The target is a DUF3887 domain-containing protein from Mycolicibacterium insubricum (the sequence may be one domain of it): MAVVALLLATMTGCSRHDDSTQPSPDAAQHAVALLDALVRGDTGDVTAEFDSTMRESLSADQLAVSWAGYQSMLGAYQSHGDPTQVARGDLTVVSVPLTMANAPGEFRVTFRPDGTVAGLWLLKAGVPIP
The first baseline is a 72-residue minibinder: DENEMAIQTVQMKFNAEMALLVEKHPKLKEYAKKIEDAFYDFLEKNKDKPAEELHEKFKEFMKEVKKKYINQ

Co-folded model of the target and the binder:
């Protein structure tokens, strides 16, 4: 019988070069960390995780104004629910339900395999947007 | 995907423009559900259009929101 557990327990390398191809089971945690940064107003920390296309399309200042507008429409952010995730090809889409003062929302983040952000959405809950 | 990026950009622009409009015209909050419902209908109707056309149609959409809820 296989002793695969011993090989998994021996992962001792902390090389910054070997983690770029490894699947990340922590996409939900990463999305929540981005949401927390956004809620604190640390939009530069959020955009620092963007891939190059996203960075060219959405600045930290634009994200901050967009977050303000989102709250103006749905009410102030209160809390989030449990994230869920689905695969979309080699991308991972994480959906985080949001409790806002006036209507429910959704924070949705698309991650590349290297952990960079390929999409970020501030949505009304229940709307089928990509 | 360039179509998905265009839709995301328009969605973020909608949120940003609404922030500025609500600051100047607080009564817009009373119409928030109507305006949001109209915006998502706009996205569904235009999601398959080329990016340039989507942006042009979004500008028209926002002009109509301003006309309907601010100028009247």
């Amino acid at each position: 019988m296989a002793v695969v557990a011993l090989l998994l327990a021996t992962m001792t390398g902390c090389s910054r070069h070997d983690d770029s191809t490894q699947p990340s089971p922590d996409a939900a945690q990463h999305a929540v960390a981005l949401l927390d940064a956004l809620v604190r107003g640390d939009t530069g920390d959020v955009t620092a995780e963007f891939d190059s296309t996203m960075r060219e399309s959405l600045s930290a200042d634009q994200l901050a104004v967009s977050w303000a507008g989102y709250q103006s429409m749905l009410g102030a952010y209160q809390s989030h629910g449990d994230p869920t995730q689905v695969a979309r090809g080699d991308l991972t889409v994480v959906s985080v339900p949001l409790t806002m003062a006036n209507a429910p929302g959704e924070f949705r983040v698309t991650f590349r395999p290297d952990g960079t952000v390929a999409g970020l959405w501030l949505l009304k809950a229940g709307v089928p947007i990509p | 995907d360039e179509n998905e990026m265009a839709i995301q950009t328009v969605q973020m622009k909608f949120n940003a423009e609404m922030a500025l409009l609500v600051e100047k015209h607080p009564k817009l909050k009373e119409y928030a559900k109507k305006i949001e419902d109209a915006f998502y209908d706009f996205l569904e109707k235009n999601k398959d259009k080329p990016a340039e056309e989507l942006h042009e149609k979004f500008k028209e959409f926002m002009k109509e929101v301003k006309k309907k809820y601010i100028n009247q």
Every effect described here is inferred from computer-predicted structures and a computed assessment of the binding interface; none has been measured.

## Mutant 1: Q11→R/E36→Q

This mutant combines two substitutions. In the baseline, Q11 lies on the binder's first helix, where its side chain hydrogen-bonds to the backbone of target L122. E36, on the second helix, rests against target M73. The interface with the target after Q11→R/E36→Q is plausibly less stable, and the baseline is kept. The model does not settle on a dependable placement for the mutant, so its new contacts cannot be read. One possible reason is that R11 brings a full positive charge to a stretch of target lined by leucines. E36→Q was not tested separately, so its share is unknown.

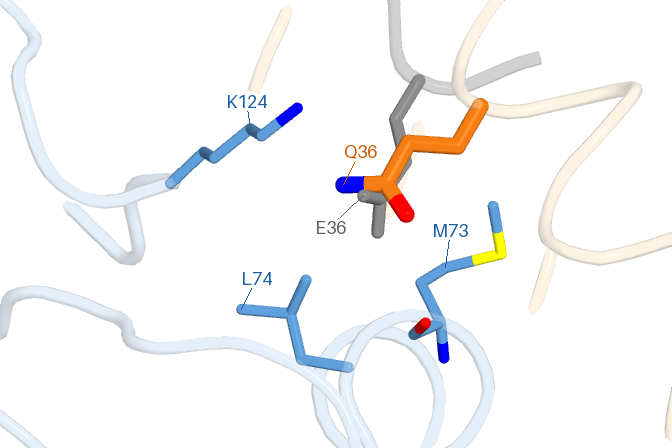
Close-up of E36→Q with target residues M73, L74 and K124; the old side chain is gray, the new one orange and the target blue. In every panel, a dashed line is a polar contact in that particular model; only those that persist from model to model count as bonds in the text.

## Mutant 2: I7→L/Q11→G

Two first-helix positions change here. I7 makes hydrophobic contact with target W121, and Q11 again supplies the side-chain hydrogen bond to the backbone of L122. Evaluated I7→L/Q11→G. This binder is predicted to bind more weakly than the baseline, which remains in place. No reliable arrangement emerges for either new residue. Glycine has no side chain with which to contact the target, which may account for part of the loss. Leucine is as hydrophobic as isoleucine but differently branched, and the pair does not show whether that matters.

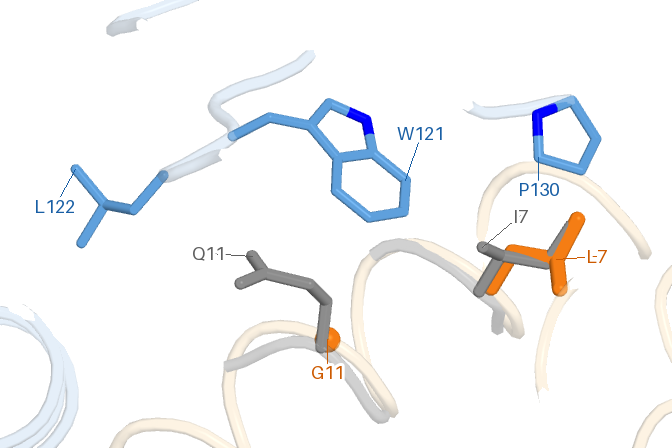
Close-up of Q11→G and I7→L with target residues W121, L122 and P130.

## Mutant 3: A19→Q

A19 sits on the first helix, close to target V65, A68, G69 and S72 but with only marginal contact. The substitution replaces its methyl group with a long, polar side chain. A19→Q probably impairs the predicted binding, and the baseline does not change. The modelled position of Q19 is too uncertain to list contacts. The likely reason is size: the neighboring target residues are small and close, and may leave little room for glutamine.

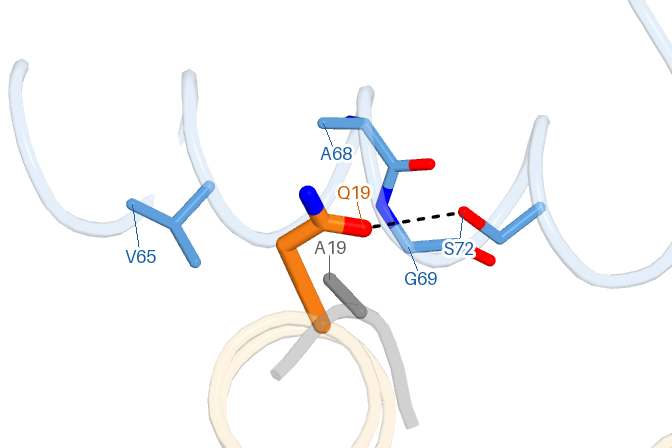
Close-up of A19→Q with target residues V65, A68, G69 and S72.

## Mutant 4: N15→E/A16→D

These substitutions fall on adjacent first-helix residues. N15 hydrogen-bonds to target S66 and also rests against S66 and Y70, while A16 lies at the edge of V65 and S66. The interface with the target after N15→E/A16→D is plausibly less stable, so the baseline stands. The mutant's contacts are not predicted with confidence. Both new side chains are acidic, and none of these target neighbors carries a positive charge to pair with them, which plausibly makes burial costly. The two effects cannot be separated.

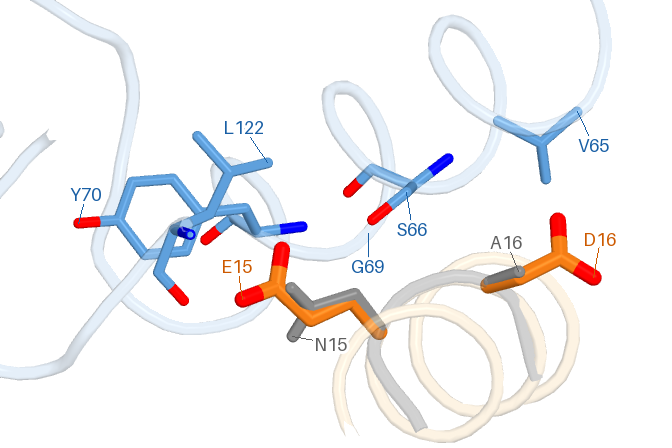
Close-up of N15→E and A16→D, laid onto the earlier design's pose, with target residues V65, S66, G69, Y70 and L122.

## Mutant 5: M5→Y

M5, near the start of the first helix, lies against target T53, M54 and S57. Tyrosine exchanges its flexible, hydrophobic side chain for an aromatic ring with a hydroxyl. Evaluated M5→Y. This binder is predicted to bind about as strongly as the baseline, and the substitution is not carried forward. Y5 keeps its contacts with T53 and M54, loses the one with S57, and gains hydrogen bonds to target D51 and R112. The neighboring binder residue E4 also gains contact with P130. The new polar contacts may simply offset what methionine provided.

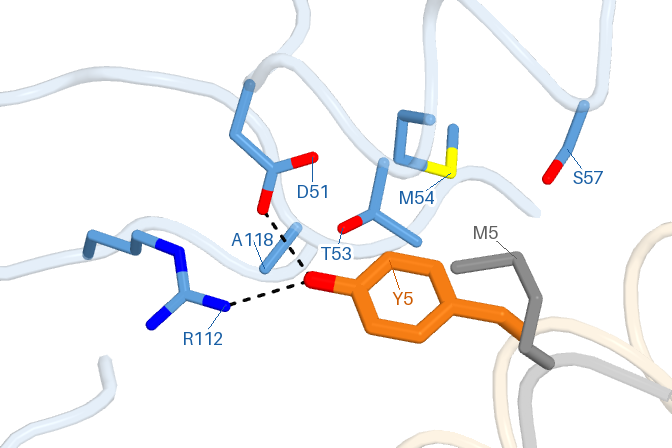
Close-up of M5→Y with target residues D51, T53, M54, S57, R112 and A118.

## Mutant 6: Q8→W/Y40→Q

One substitution falls on each helix. Q8 touches target M54, G119, L120 and W121, and its side chain hydrogen-bonds to the backbone of L120. Y40, on the second helix, lies against K124, V127 and I129 and hydrogen-bonds to the backbone of K124. Q8→W/Y40→Q probably impairs the predicted binding, and the baseline is retained. Neither new side chain has a trustworthy placement. At position 40, the change removes an aromatic ring that covers several target residues, a plausible source of loss. Whether W8 also contributes cannot be determined from this pair.

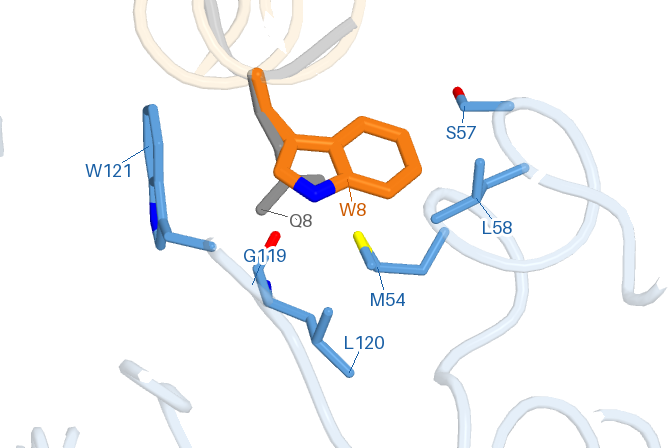
Close-up of Q8→W, laid onto the earlier design's pose, with target residues M54, S57, L58, G119, L120 and W121.

## Mutant 7: N15→S

Position 15 is now tested alone. N15 still bonds to target S66 and touches Y70; serine is also polar and uncharged, but shorter. The interface with the target after N15→S is plausibly less stable, and the baseline carries on. The new contacts remain unresolved. Since serine can still form hydrogen bonds, the likelier problem is lost bulk, with the smaller side chain filling less of the space beside S66 and Y70.

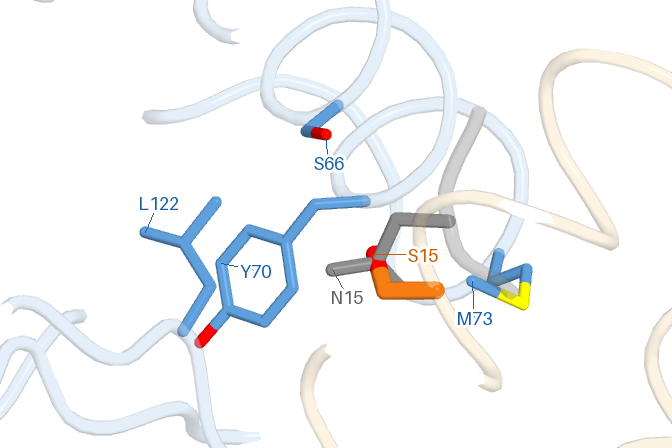
Close-up of N15→S with target residues S66, Y70, M73 and L122.

## Mutant 8: I7→T

I7 is also tested by itself. Its hydrophobic side chain lies against target W121, and threonine keeps the branched shape but replaces a hydrocarbon arm with a hydroxyl. Evaluated I7→T. This binder is predicted to bind more weakly than the baseline, which is unchanged. The model gives no dependable view of T7. Reduced hydrophobic contact with the tryptophan is the simplest explanation.

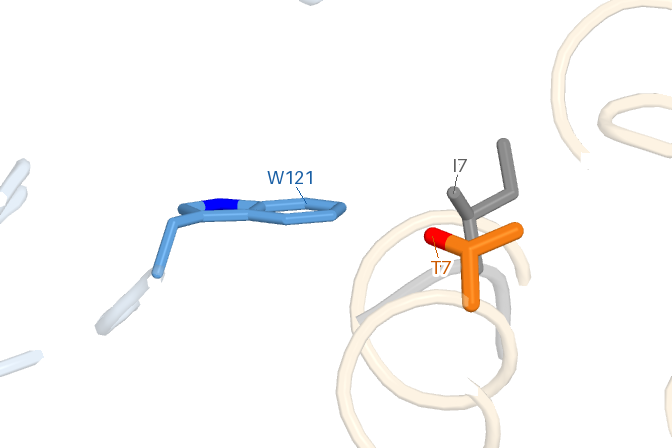
Close-up of I7→T with target residue W121.

## Mutant 9: E4→K/D37→E

Both substitutions involve acidic residues that pair with basic ones on the target. E4, on the first helix, forms a salt bridge with R88 and touches W121. D37, on the second helix, forms a salt bridge with K124. E4→K/D37→E probably impairs the predicted binding, so the baseline persists. The resulting contacts are not confidently modelled. K4 would place a positive charge where the target already has R88, turning attraction into likely repulsion. D37→E preserves the charge and only lengthens the side chain; its effect is not isolated.

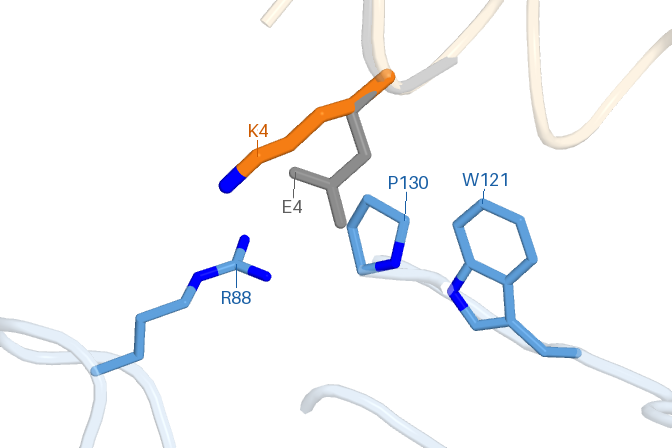
Close-up of E4→K, laid onto the earlier design's pose, with target residues R88, W121 and P130.

## Mutant 10: M5→L/M12→I

Two first-helix methionines change together. M5 covers target T53, M54 and S57, and M12 reaches L58, L120, W121 and L122. The interface with the target after M5→L/M12→I is plausibly less stable, and the baseline is not replaced. No firm placement is available for L5 or I12. Both replacements remain hydrophobic, so polarity is an unlikely cause. The long, flexible methionines may fit these surfaces better, though the pair does not reveal which position matters more.

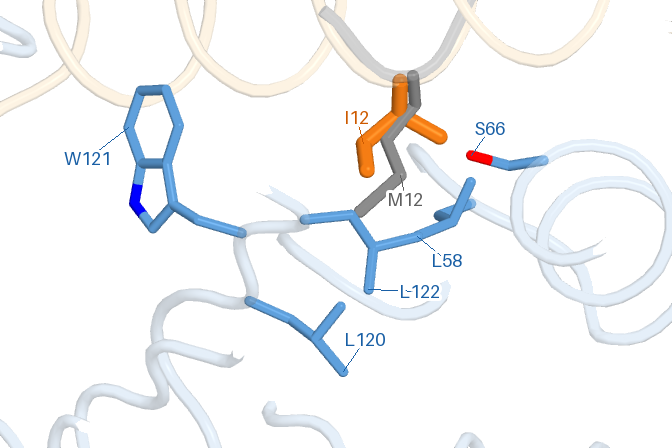
Close-up of M12→I with target residues L58, S66, L120, W121 and L122.

## Mutant 11: V22→N

V22 lies on the first helix against target S72. Asparagine is of similar size but replaces a hydrophobic side chain with a polar amide. Evaluated V22→N. This binder is predicted to bind far more strongly than the baseline, and it becomes the new baseline. N22 retains the contact with S72 and adds a hydrogen bond to it, while E36 elsewhere loses its contact with M73. The likely benefit is a polar partner for the serine hydroxyl, which valine's side chain cannot provide.

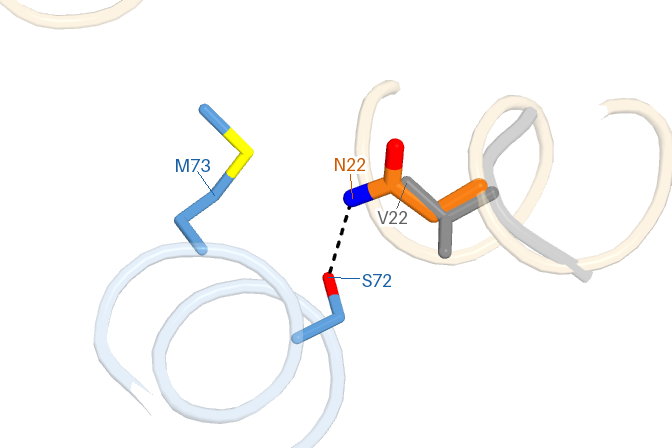
Close-up of V22→N with target residues S72 and M73.

## Mutant 12: A32→S

With N22 in place, the next substitution is on the second helix, where A32 touches target M73. Serine adds a single hydroxyl. A32→S is predicted to improve binding, and S32 joins N22 in the baseline. S32 still touches M73, while I35 loses its own contact with that residue. No new target contact appears, so the listed contacts do not explain the gain.

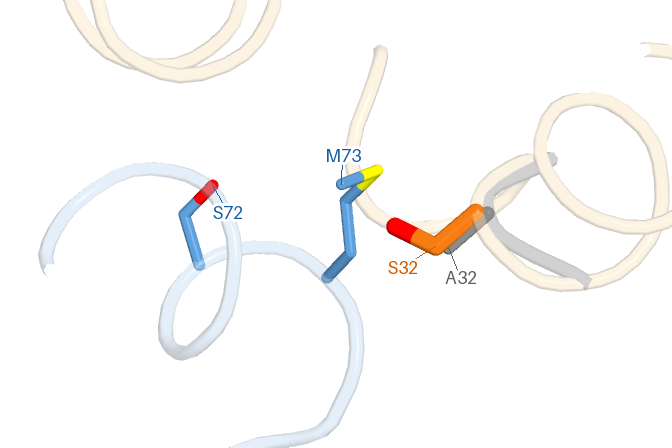
Close-up of A32→S with target residues S72 and M73.

## Mutant 13: F14→D/S32→N

Two residues that meet target M73 change together: F14 on the first helix and the newly adopted S32 on the second. The interface with the target after F14→D/S32→N is plausibly far less stable, and the baseline keeps both of its residues. The mutant has no reliably predicted contacts. F14→D replaces a large hydrophobic ring with a negative charge beside a methionine, a plausible reason for a substantial loss. N32 may add to it, but this mutant cannot show that.

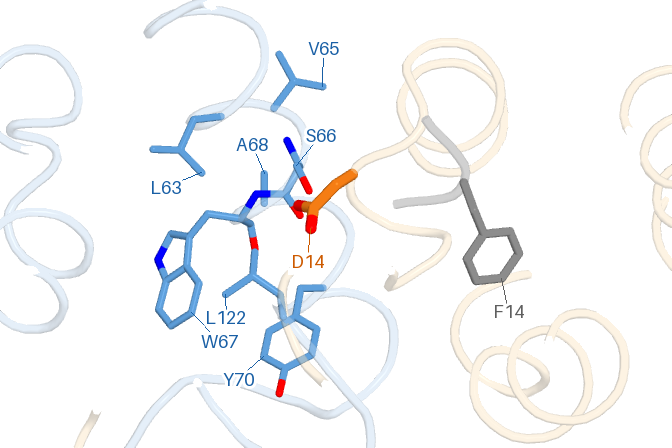
Close-up of F14→D, laid onto the earlier design's pose, with target residues L63, V65, S66, W67, A68, Y70 and L122.

## Mutant 14: K29→R/Y40→F

Both substitutions are on the second helix. K29 is only marginally close to target S72. Y40 lies against L123, K124 and V127 and hydrogen-bonds to the backbone of K124. Evaluated K29→R/Y40→F. This binder is predicted to bind far more weakly than the baseline, which stays as it is. The model offers no secure contacts for the mutant. K29→R keeps the positive charge, whereas Y40→F removes the hydroxyl needed for the hydrogen bond. That loss is the more plausible cause, though the two substitutions were not separated.

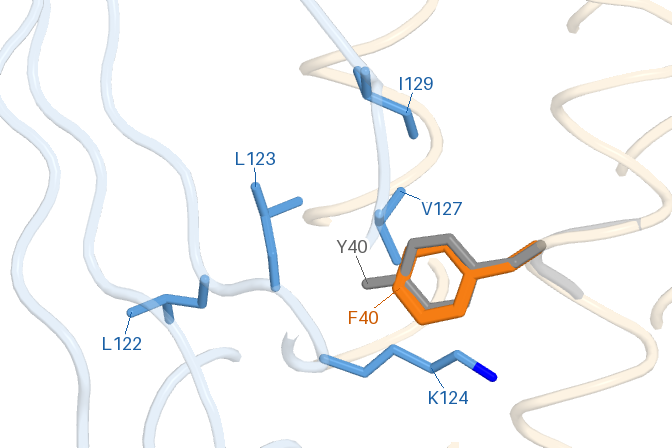
Close-up of Y40→F, laid onto the earlier design's pose, with target residues L122, L123, K124, V127 and I129.

## Mutant 15: Q11→F/N15→F

Two polar first-helix residues become phenylalanine. Q11 hydrogen-bonds to the backbone of target L122 and touches L123; N15 hydrogen-bonds to S66 and touches S66 and Y70. Q11→F/N15→F is predicted to improve binding by a large margin, and both substitutions enter the baseline. F11 now meets W121 and L123, while F15 spans S66, G69, Y70, M73 and L122. M12 gains contact with S66, including a hydrogen bond from its own backbone, and I35 regains M73. Q8 loses G119, and D37 loses its salt bridge with K124. Broader hydrophobic and aromatic contact plausibly outweighs the lost polar bonds, but the gain belongs to the pair.

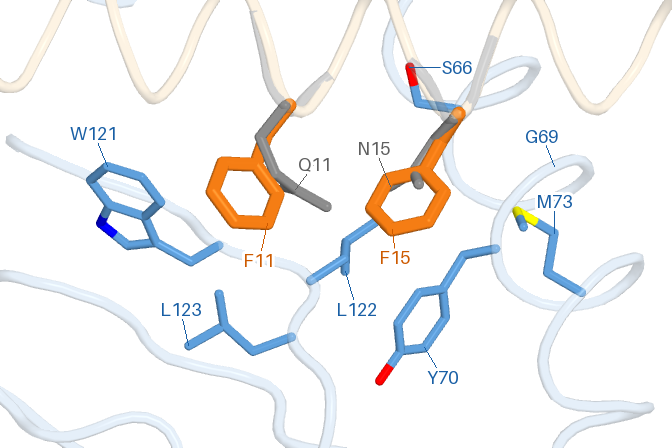
Close-up of N15→F and Q11→F with target residues S66, G69, Y70, M73, W121, L122 and L123.

## Mutant 16: I7→L/K47→Q

I7 still touches target W121 in the current baseline, while K47, in a loop, has no steady target contact. The interface with the target after I7→L/K47→Q is plausibly less stable, so the baseline holds. L7 retains W121, and Q47 comes only marginally near I129. Several contacts even appear elsewhere: Q8 with G119, F11 with I129, and M12 with L63. The contacts therefore do not explain the weaker prediction, and neither substitution can be singled out.

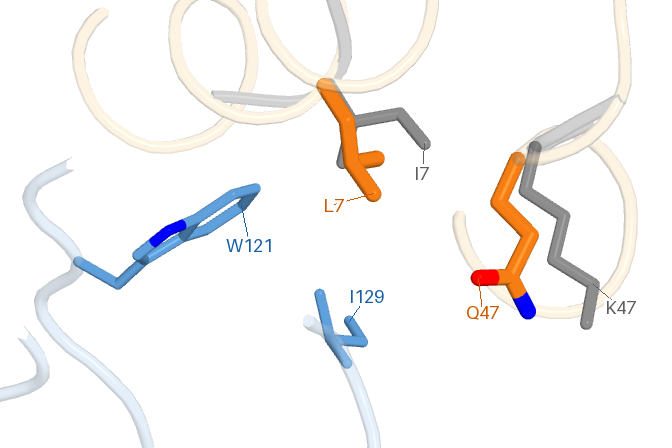
Close-up of I7→L and K47→Q with target residues W121 and I129.

## Mutant 17: H25→Y/I70→V

H25 lies in a loop and I70 on the third helix, and neither has a steady contact with the target. Evaluated H25→Y/I70→V. This binder is predicted to bind about as strongly as the baseline, which is left unaltered. Y25 and V70 also make no steady contact with the target, and the only gain is contact between Q8 and G119. Distance from the interface plausibly explains the small effect.

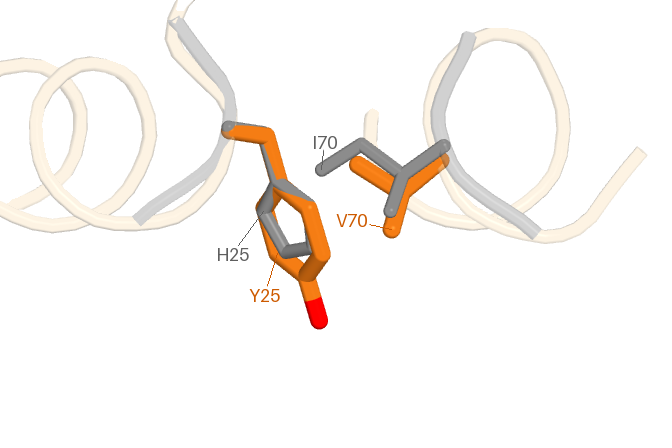
Close-up of H25→Y and I70→V, with no target residue close enough to be drawn.

## Mutant 18: K27→R

K27 is on the second helix but makes no steady contact with the target. Arginine keeps its positive charge. K27→R probably makes little difference to the predicted binding, and it is not adopted. R27 also stays out of steady contact, consistent with a like-charged exchange away from the interface.

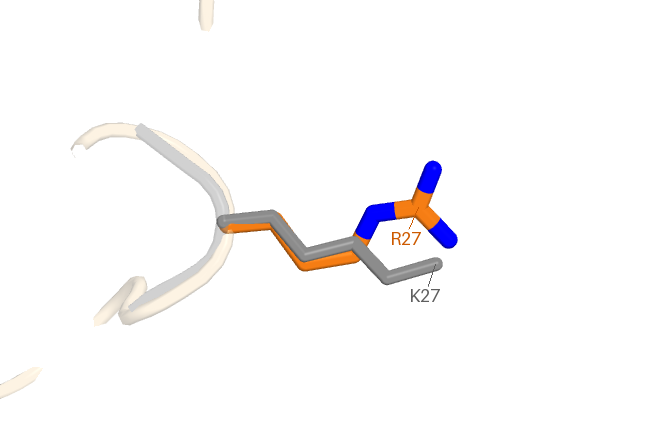
Close-up of K27→R, with no target residue close enough to be drawn.

## The final design

The best design overall is the baseline carrying Q11→F, N15→F, V22→N and A32→S. It is predicted to bind far more strongly than the starting design: DENEMAIQTVFMKFFAEMALLNEKHPKLKEYSKKIEDAFYDFLEKNKDKPAEELHEKFKEFMKEVKKKYINQ

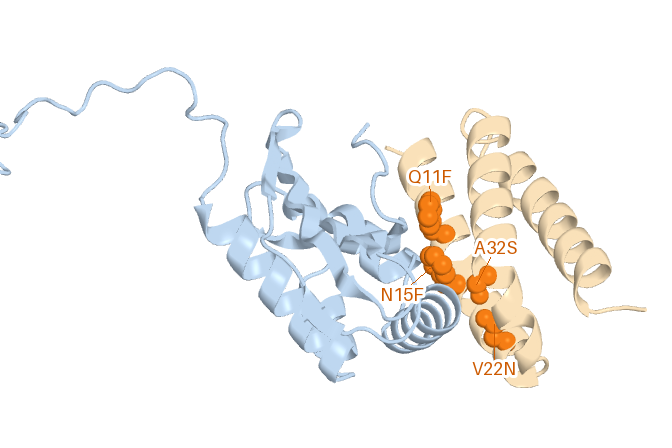
The whole final complex, with the target pale blue, the binder pale orange and the side chains that differ from the start shown as orange spheres.

## What this target wants from a binder

The predictions favor a first helix that presents a mostly hydrophobic face. Positions 7, 11, 12, 14 and 15 carry much of it, meeting target residues that include L58, Y70, M73 and W121 through L123. Isoleucine is favored at 7, where threonine alone is predicted to be worse and leucine does worse in both combinations tried. Phenylalanine at 11 and 15 is favored as a pair; serine at 15 is worse alone, and charged residues at either position appear only in weaker combinations. Methionine at 12 and phenylalanine at 14 are best kept, although their replacements were tested only alongside other changes. Position 5 tolerates tyrosine. Small residues suit the close approach at 19, and probably at 16.

Polar groups are favored where they have a specific partner. Asparagine at 22 pairs with target S72, glutamine at 8 with the backbone of L120, and tyrosine at 40 with the backbone of K124. Both mutants that replace Y40 are predicted to be weaker, though each carries a second change. An acidic residue at 4 suits R88, and a positive charge there is best avoided, though it was tried only alongside another change. The salt bridge from D37 seems less essential, since the best design lacks it. Serine at 32 is favored over alanine, for reasons the contacts leave open.

The substitutions to avoid are charges facing hydrophobic target residues, bulk against the small residues around A68 and G69, and the loss of side chains that fill space. Changes at 25, 27 and 70, away from the interface, are expected to matter little.